Tuning a minibinder against peptidoglycan-associated lipoprotein

The starting design is a helical, 73-residue minibinder that rests its second and fourth helices against the strands and neighbouring loops of peptidoglycan-associated lipoprotein. All structures and binding effects here come from computer prediction, not from experiments.

Target sequence: MKRLLIPAALALLLAACSSTPDSSDKAGGAPVETRGGSGGVTTVTTGGVESRGLPAVLTDPTSILSKRSVYFDFDSYEVKSEYKDLVTAHAKFLTDNRQFKMLIQGNTDERGSREYNLALGQKRADAVRKMLTLLGAREDQLESVSLGEEKPKNEGHDESAWAQNRRGDMLYSGEF

Starting binder: DIRAFVEEYAPHMSERQRALLERLLRFIGGILTPRQLRRALRRLRAWARAHPDALPNQYVLAFLEYAREIRAQ

From helix 2, binder Arg23 pairs with target Glu143, while Leu24, Phe27, Ile28 and Ile31 cover the strands and the target's terminal Phe176. Helix 4 contributes Asn57, Val60, Leu61, Leu64 and Arg71. Mutations always refer to the binder, and each design is built on and compared with the current lead, initially this one.

The first design combines p.Ile28Val, p.Arg68Glu and p.Arg71Ala, and is predicted to be very damaging. In the lead, Ile28 packs against target Phe176, Arg71 hydrogen-bonds to the backbone of target Gly174 and Phe176, and Arg68 has no stable partner. Alanine cannot supply those side-chain bonds, but without a reliable pose the cause stays uncertain.

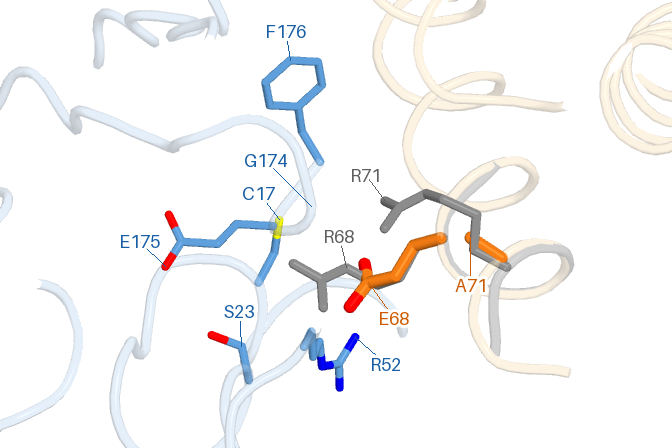
p.Arg68Glu and p.Arg71Ala overlaid on the earlier pose near target Gly174 and Phe176, with old side chains gray, new ones orange and target residues blue. Each close-up shows one of several predicted models, with close polar atoms joined by dashes; a bond that most other predictions lack is treated as absent in the text.

With p.Phe27Ala, p.Ile28Thr and p.Asp53Ile, predicted affinity decreases sharply. Phe27 normally spreads across target Lys101 to Leu103, Gln141 to Glu143, and Phe176, whereas loop residue Asp53 has no steady contact. No dependable pose emerges, plausibly because alanine removes the ring and threonine makes its neighbour polar.

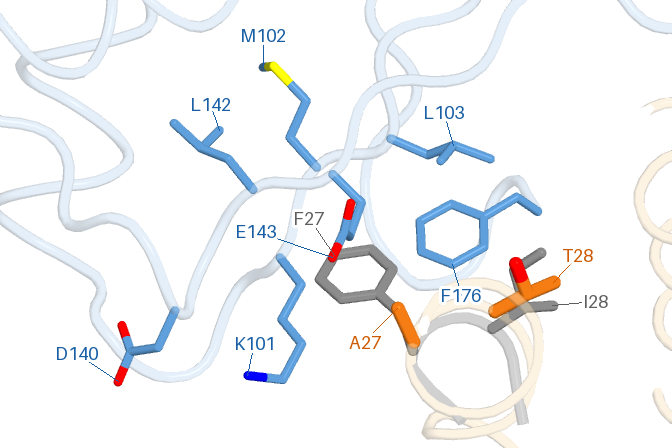
p.Phe27Ala and p.Ile28Thr overlaid on the earlier pose beside target Leu103, Glu143 and Phe176.

The combination p.Asp53Phe, p.Asn57Gln and p.Glu65Ile is inferior by the score. Of the original residues, only Asn57 touches the target consistently, at Leu118. Glutamine's longer reach may fit poorly there, though the uncertain pose leaves this unresolved.

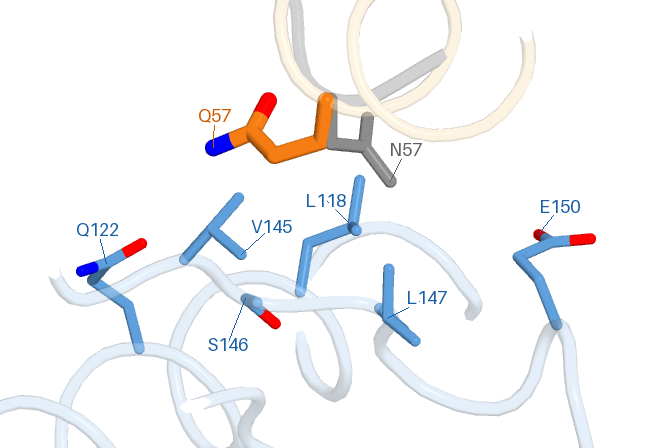
p.Asn57Gln near target Leu118, Ser146 and Leu147.

Next come p.Leu24Tyr and p.Ala72Val, and the modelled interaction gets stronger. Tyr24 keeps leucine's packing on target Glu143 and Val145 and adds a hydrogen bond to the Ser144 backbone, suggesting that this strand welcomes a polar partner. Position 72 stays off the interface, although its contribution is not separated. Both mutations enter the current lead.

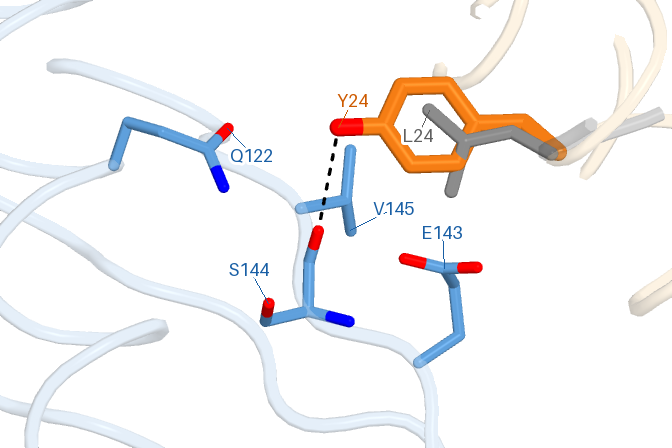
p.Leu24Tyr with target Gln122, Glu143, Ser144 and Val145.

On its own, p.Leu61Ile is predicted to be advantageous. The pose shifts, and this helix 4 residue goes from packing on target Glu150 and Lys151 to packing on Leu147 and Glu150. Branching closer to the backbone may fit this loop better and provide a hydrophobic partner. Ile61 is carried forward.

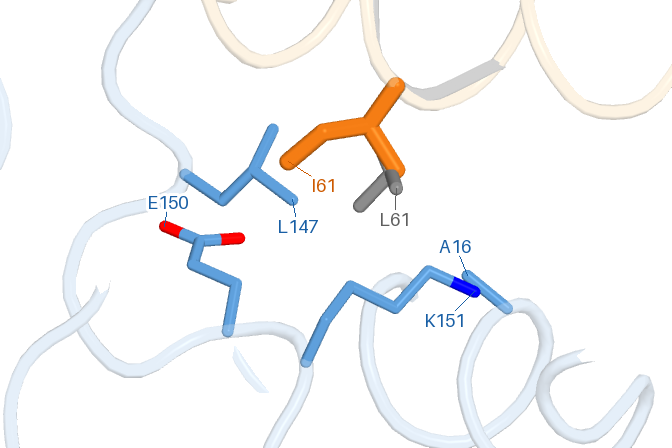
p.Leu61Ile near target Leu147, Glu150 and Lys151, with the old binder overlaid on the new pose.

For p.Phe27Glu, p.His51Val and p.Glu65Leu, the modelled interaction gets much weaker. Loop residue His51 has no regular contact in the lead, and Glu65 only grazes target Lys151. The variant cannot be placed reliably; a likely problem is replacing the ring at 27 with a carboxylate beside target Leu103 and Glu143.

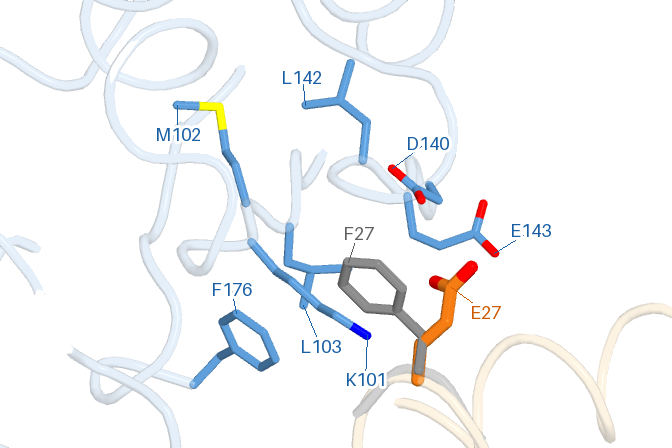
p.Phe27Glu overlaid on the earlier pose near target Leu103, Glu143 and Phe176.

A design carrying p.Tyr24Leu, p.Ile31Ser and p.Ile61Leu is far inferior by the score. Leu24 still packs but lacks the hydrogen bonds that Tyr24 makes in the lead to target Gln122 and the Ser144 backbone. Small, polar Ser31 hardly reaches target Phe176, and Leu61 trades target Glu150 for Lys151 in a shifted pose. All three could contribute.

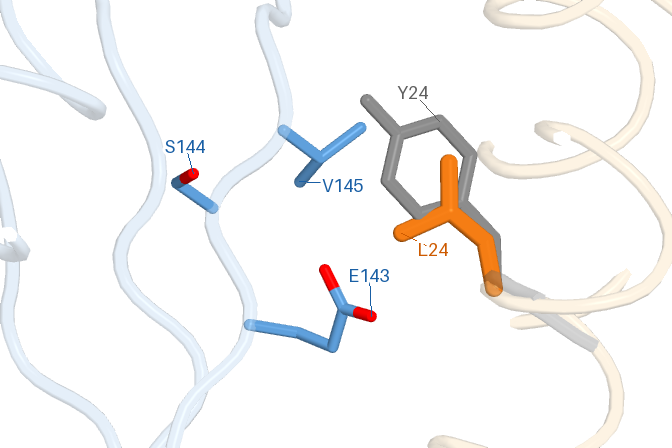
p.Tyr24Leu beside target Glu143, Ser144 and Val145, with the old binder overlaid on the new pose.

Pairing p.Ile31Trp with p.Arg71Tyr makes predicted affinity decrease steeply. Trp31 extends its packing beyond target Phe176 to Leu103 and Ser173, but Tyr71 merely rests on Gly174, without arginine's backbone bonds. The binder moves, and its Asn57 loses a hydrogen bond that the lead makes to the target Ser146 backbone. The added bulk apparently fails to compensate.

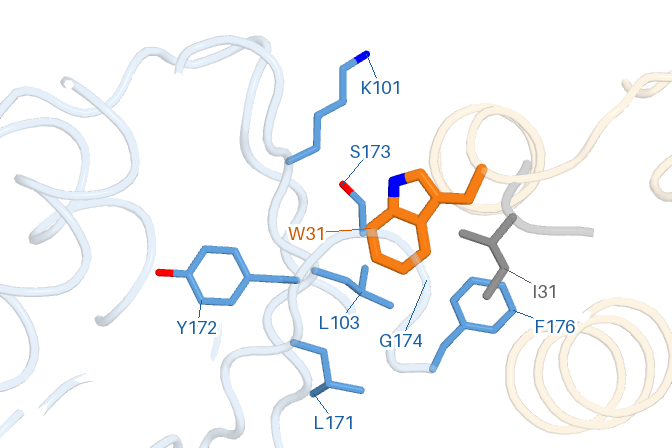
p.Ile31Trp among target Leu103, Ser173 and Phe176.

In helix 4, p.Ile61Phe with p.Arg68Tyr is predicted to be highly damaging. Arg68 has no steady partner to lose, while a phenyl ring may be too large for Ile61's place against target Leu147 and Glu150. No trustworthy pose is available to check that.

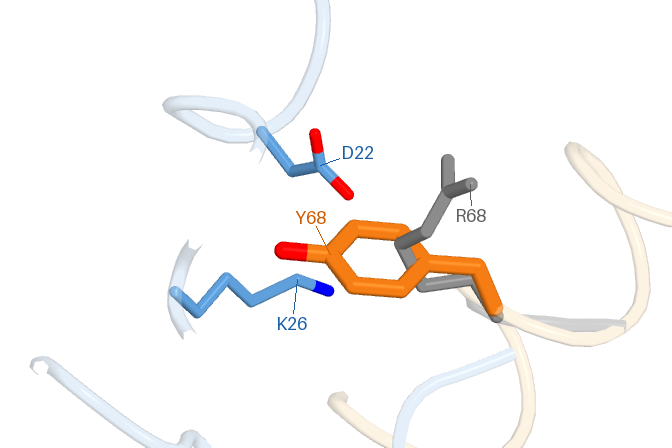
p.Arg68Tyr overlaid on the earlier pose near target Asp22 and Lys26.

With p.Arg35Glu in helix 3, the modelled interaction gets weaker. Neither side chain contacts the target steadily, yet the pose changes: binder Leu55 and Pro56 gain packing on target Arg114, Glu115 and Leu118, and Asn57 loses its bond to target Ser146. The contacts give no clear explanation for this charge reversal's effect.

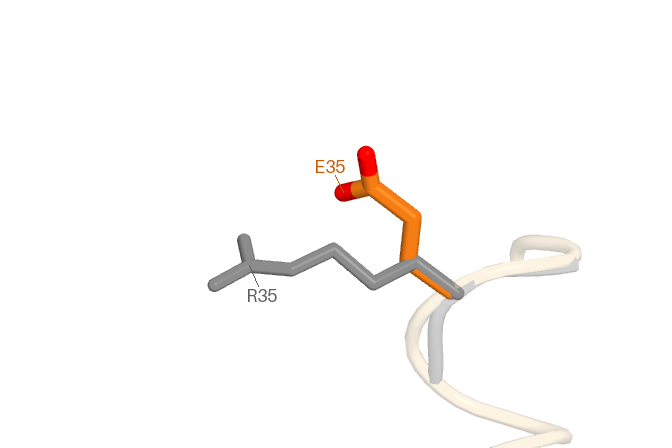
p.Arg35Glu with the old binder overlaid on the new pose and no target residue near enough to draw.

Predicted affinity decreases with p.Leu55Gly and p.Leu64Arg. Glycine gives up the binder loop's light touch on target Leu118. As the pose shifts, Arg64 hydrogen-bonds to target Gln105 and packs on Phe176, replacing leucine's contact with Leu103. A charged group may be a poor exchange for that hydrophobic packing, and glycine may loosen the loop.

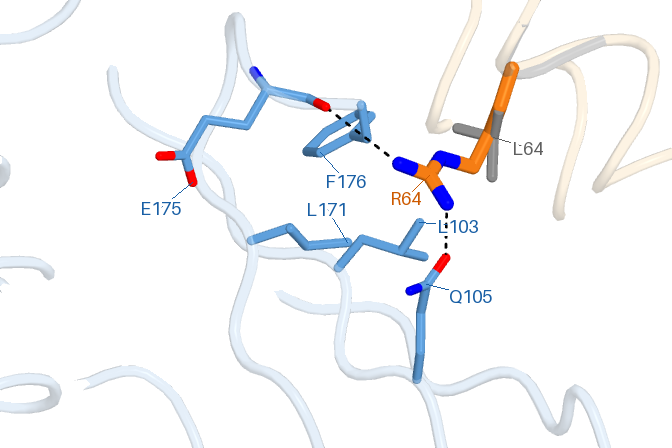
p.Leu64Arg near target Leu103, Gln105 and Phe176, with the old binder overlaid on the new pose.

Together, p.Tyr24Ala, p.Val60Ala and p.Ile61Phe are predicted to do severe damage. Both Tyr24 and Val60 cover target Val145 in the lead, so the alanines would strip its packing and remove tyrosine's hydrogen bonds, while Phe61 might crowd the adjacent loop. This remains inference, since the pose is unreliable.

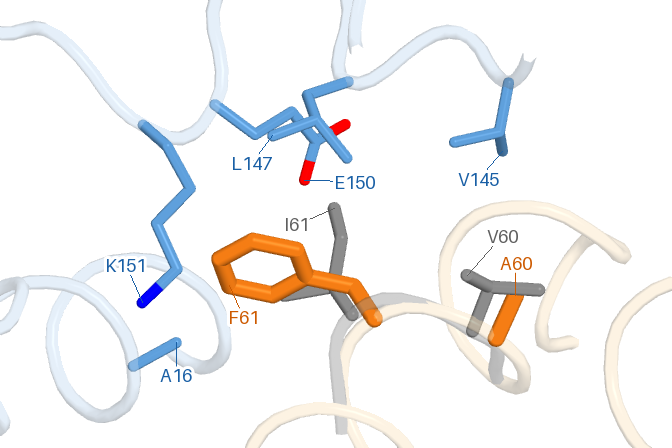
p.Ile61Phe and p.Val60Ala overlaid on the earlier pose by target Val145, Leu147 and Glu150.

The pair p.Phe27Leu and p.Arg68Lys is much inferior by the score. Leu27 retains only target Glu143 from phenylalanine's broad footprint, and position 68 still has no steady partner. The binder shifts, losing its backbone bonds from Asn57 to target Ser146 and from Arg71 to target Gly174. Hydrophobicity alone seems insufficient at 27.

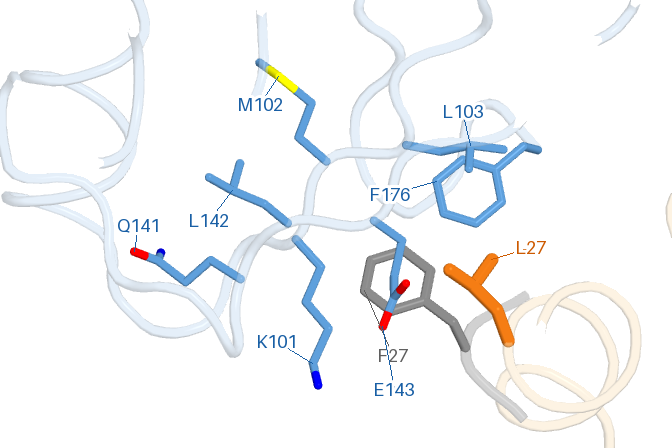
p.Phe27Leu with target Leu103, Glu143 and Phe176.

Introducing p.Ile61Arg and p.Glu65His greatly weakens the modelled interaction. Arg61 packs on target Glu150 and bonds to its backbone, but abandons Leu147, while His65 loses the faint contact with target Lys151. Asn57's bond to target Ser146 disappears as the pose moves. The new polar contact probably cannot replace isoleucine's fit.

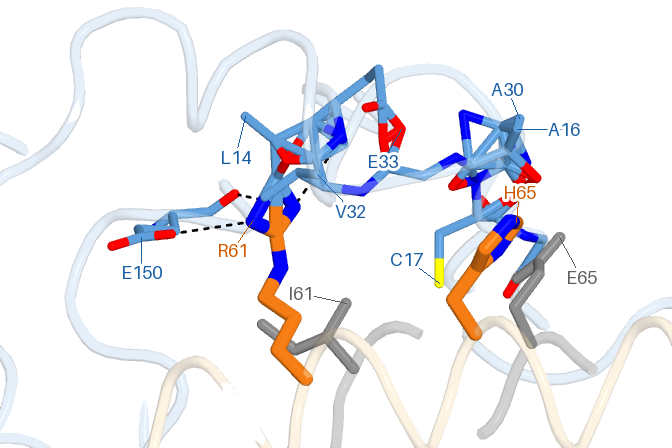
p.Ile61Arg and p.Glu65His with target Glu150 and residues including Leu14, Ala16 and Glu33.

The single mutation p.Arg71Glu brings a large decrease in predicted affinity. Arginine's hydrogen bonds to the target Gly174 and Phe176 backbone vanish, and glutamate only brushes Phe176 in a shifted pose. A carboxylate cannot donate to backbone oxygens, so lost donors probably matter here, as they may with alanine and tyrosine.

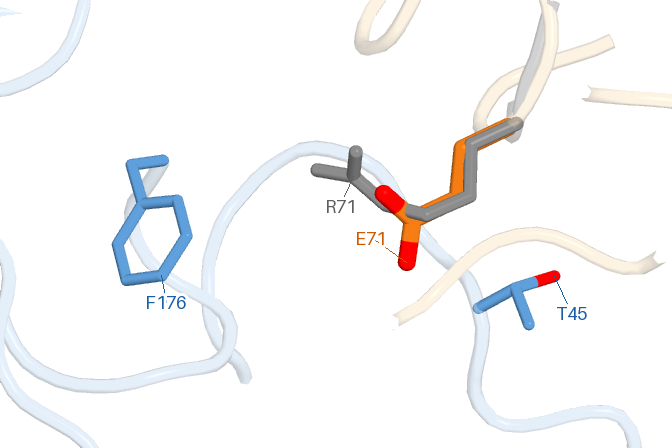
p.Arg71Glu near target Thr45 and Phe176, with the old binder overlaid on the new pose.

With p.Tyr24His, p.Ile31Val and p.Gln58Lys, predicted affinity increases greatly. His24 keeps the target Ser144 backbone bond and Val145 packing, and hydrogen-bonds to Glu143 instead of Gln122. Val31 still packs on target Phe176. In helix 4, Lys58 turns a glancing contact with target Glu150 into a salt bridge. The pose shifts, adding Leu55 packing on target Arg114 and Glu115 while losing Asn57's bond to Ser146. Better pairing with the glutamates is a plausible explanation, but no mutation is isolated. All three join the current lead.

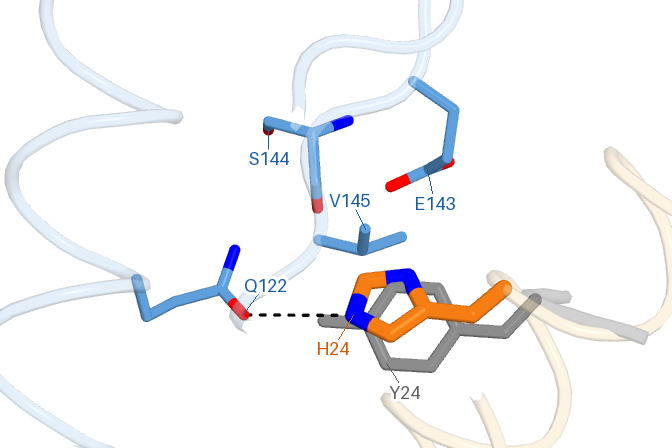
p.Tyr24His with target Gln122, Glu143, Ser144 and Val145.

Combining p.Phe27Met with p.Glu69Gly is predicted to be strongly damaging, and no credible pose results. Flexible methionine may not reproduce the ring's broad packing. Glu69 has no stable target contact, but glycine there could destabilize helix 4.

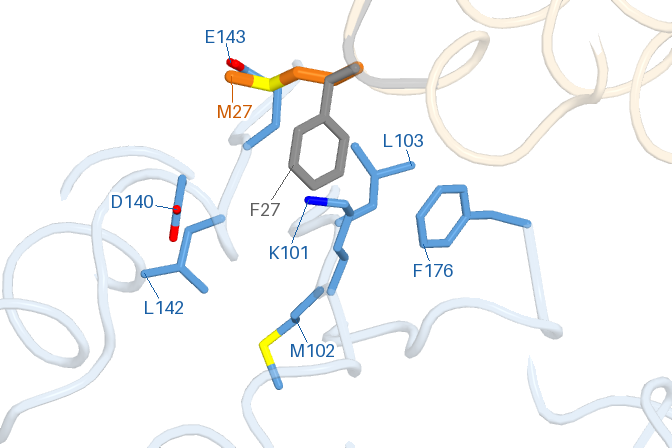
p.Phe27Met overlaid on the earlier pose beside target Leu103, Glu143 and Phe176.

The best design overall carries p.Leu24His, p.Ile31Val, p.Gln58Lys, p.Leu61Ile and p.Ala72Val relative to the start. It is far superior by the score, with a confidently predicted interface.

Final binder: DIRAFVEEYAPHMSERQRALLERHLRFIGGVLTPRQLRRALRRLRAWARAHPDALPNKYVIAFLEYAREIRVQ

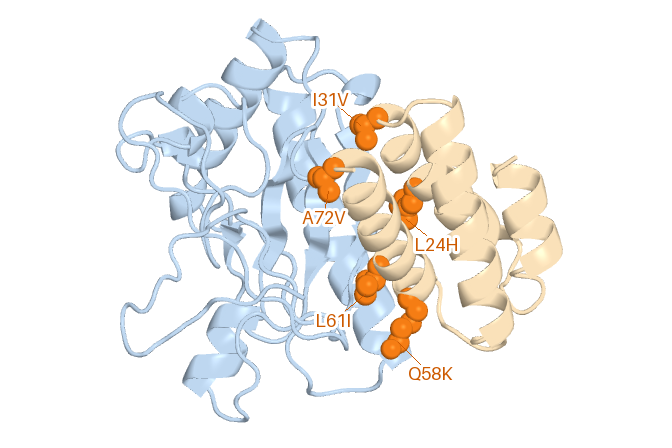
The final complex, with the target pale blue, the binder pale orange and side chains differing from the start as orange spheres.

Against this target, the predictions favor a broad aromatic ring at binder position 27, with aliphatic residues at 28, 31, 60 and 64 covering target Leu103, Val145 and Phe176. Around that core they favor a hydrogen-bonding ring at 24 for the Ser144 backbone, isoleucine at 61 against Leu147, and arginine at 71 for the target's terminal backbone. Positive residues at 23, 58 and 68 meet target Glu143, Glu150 and Glu50 in the best model, though none is tested alone and Arg23 also lies near the like-charged target Arg129.

The predictions argue against acidic residues at 71 or 35 and, from combined mutations only, against losing the ring at 27, putting serine or tryptophan at 31, or placing bulky or charged groups at 61 and arginine at 64. Extra contacts alone do not ensure better predicted binding; the favored designs add polar partners while preserving the hydrophobic core.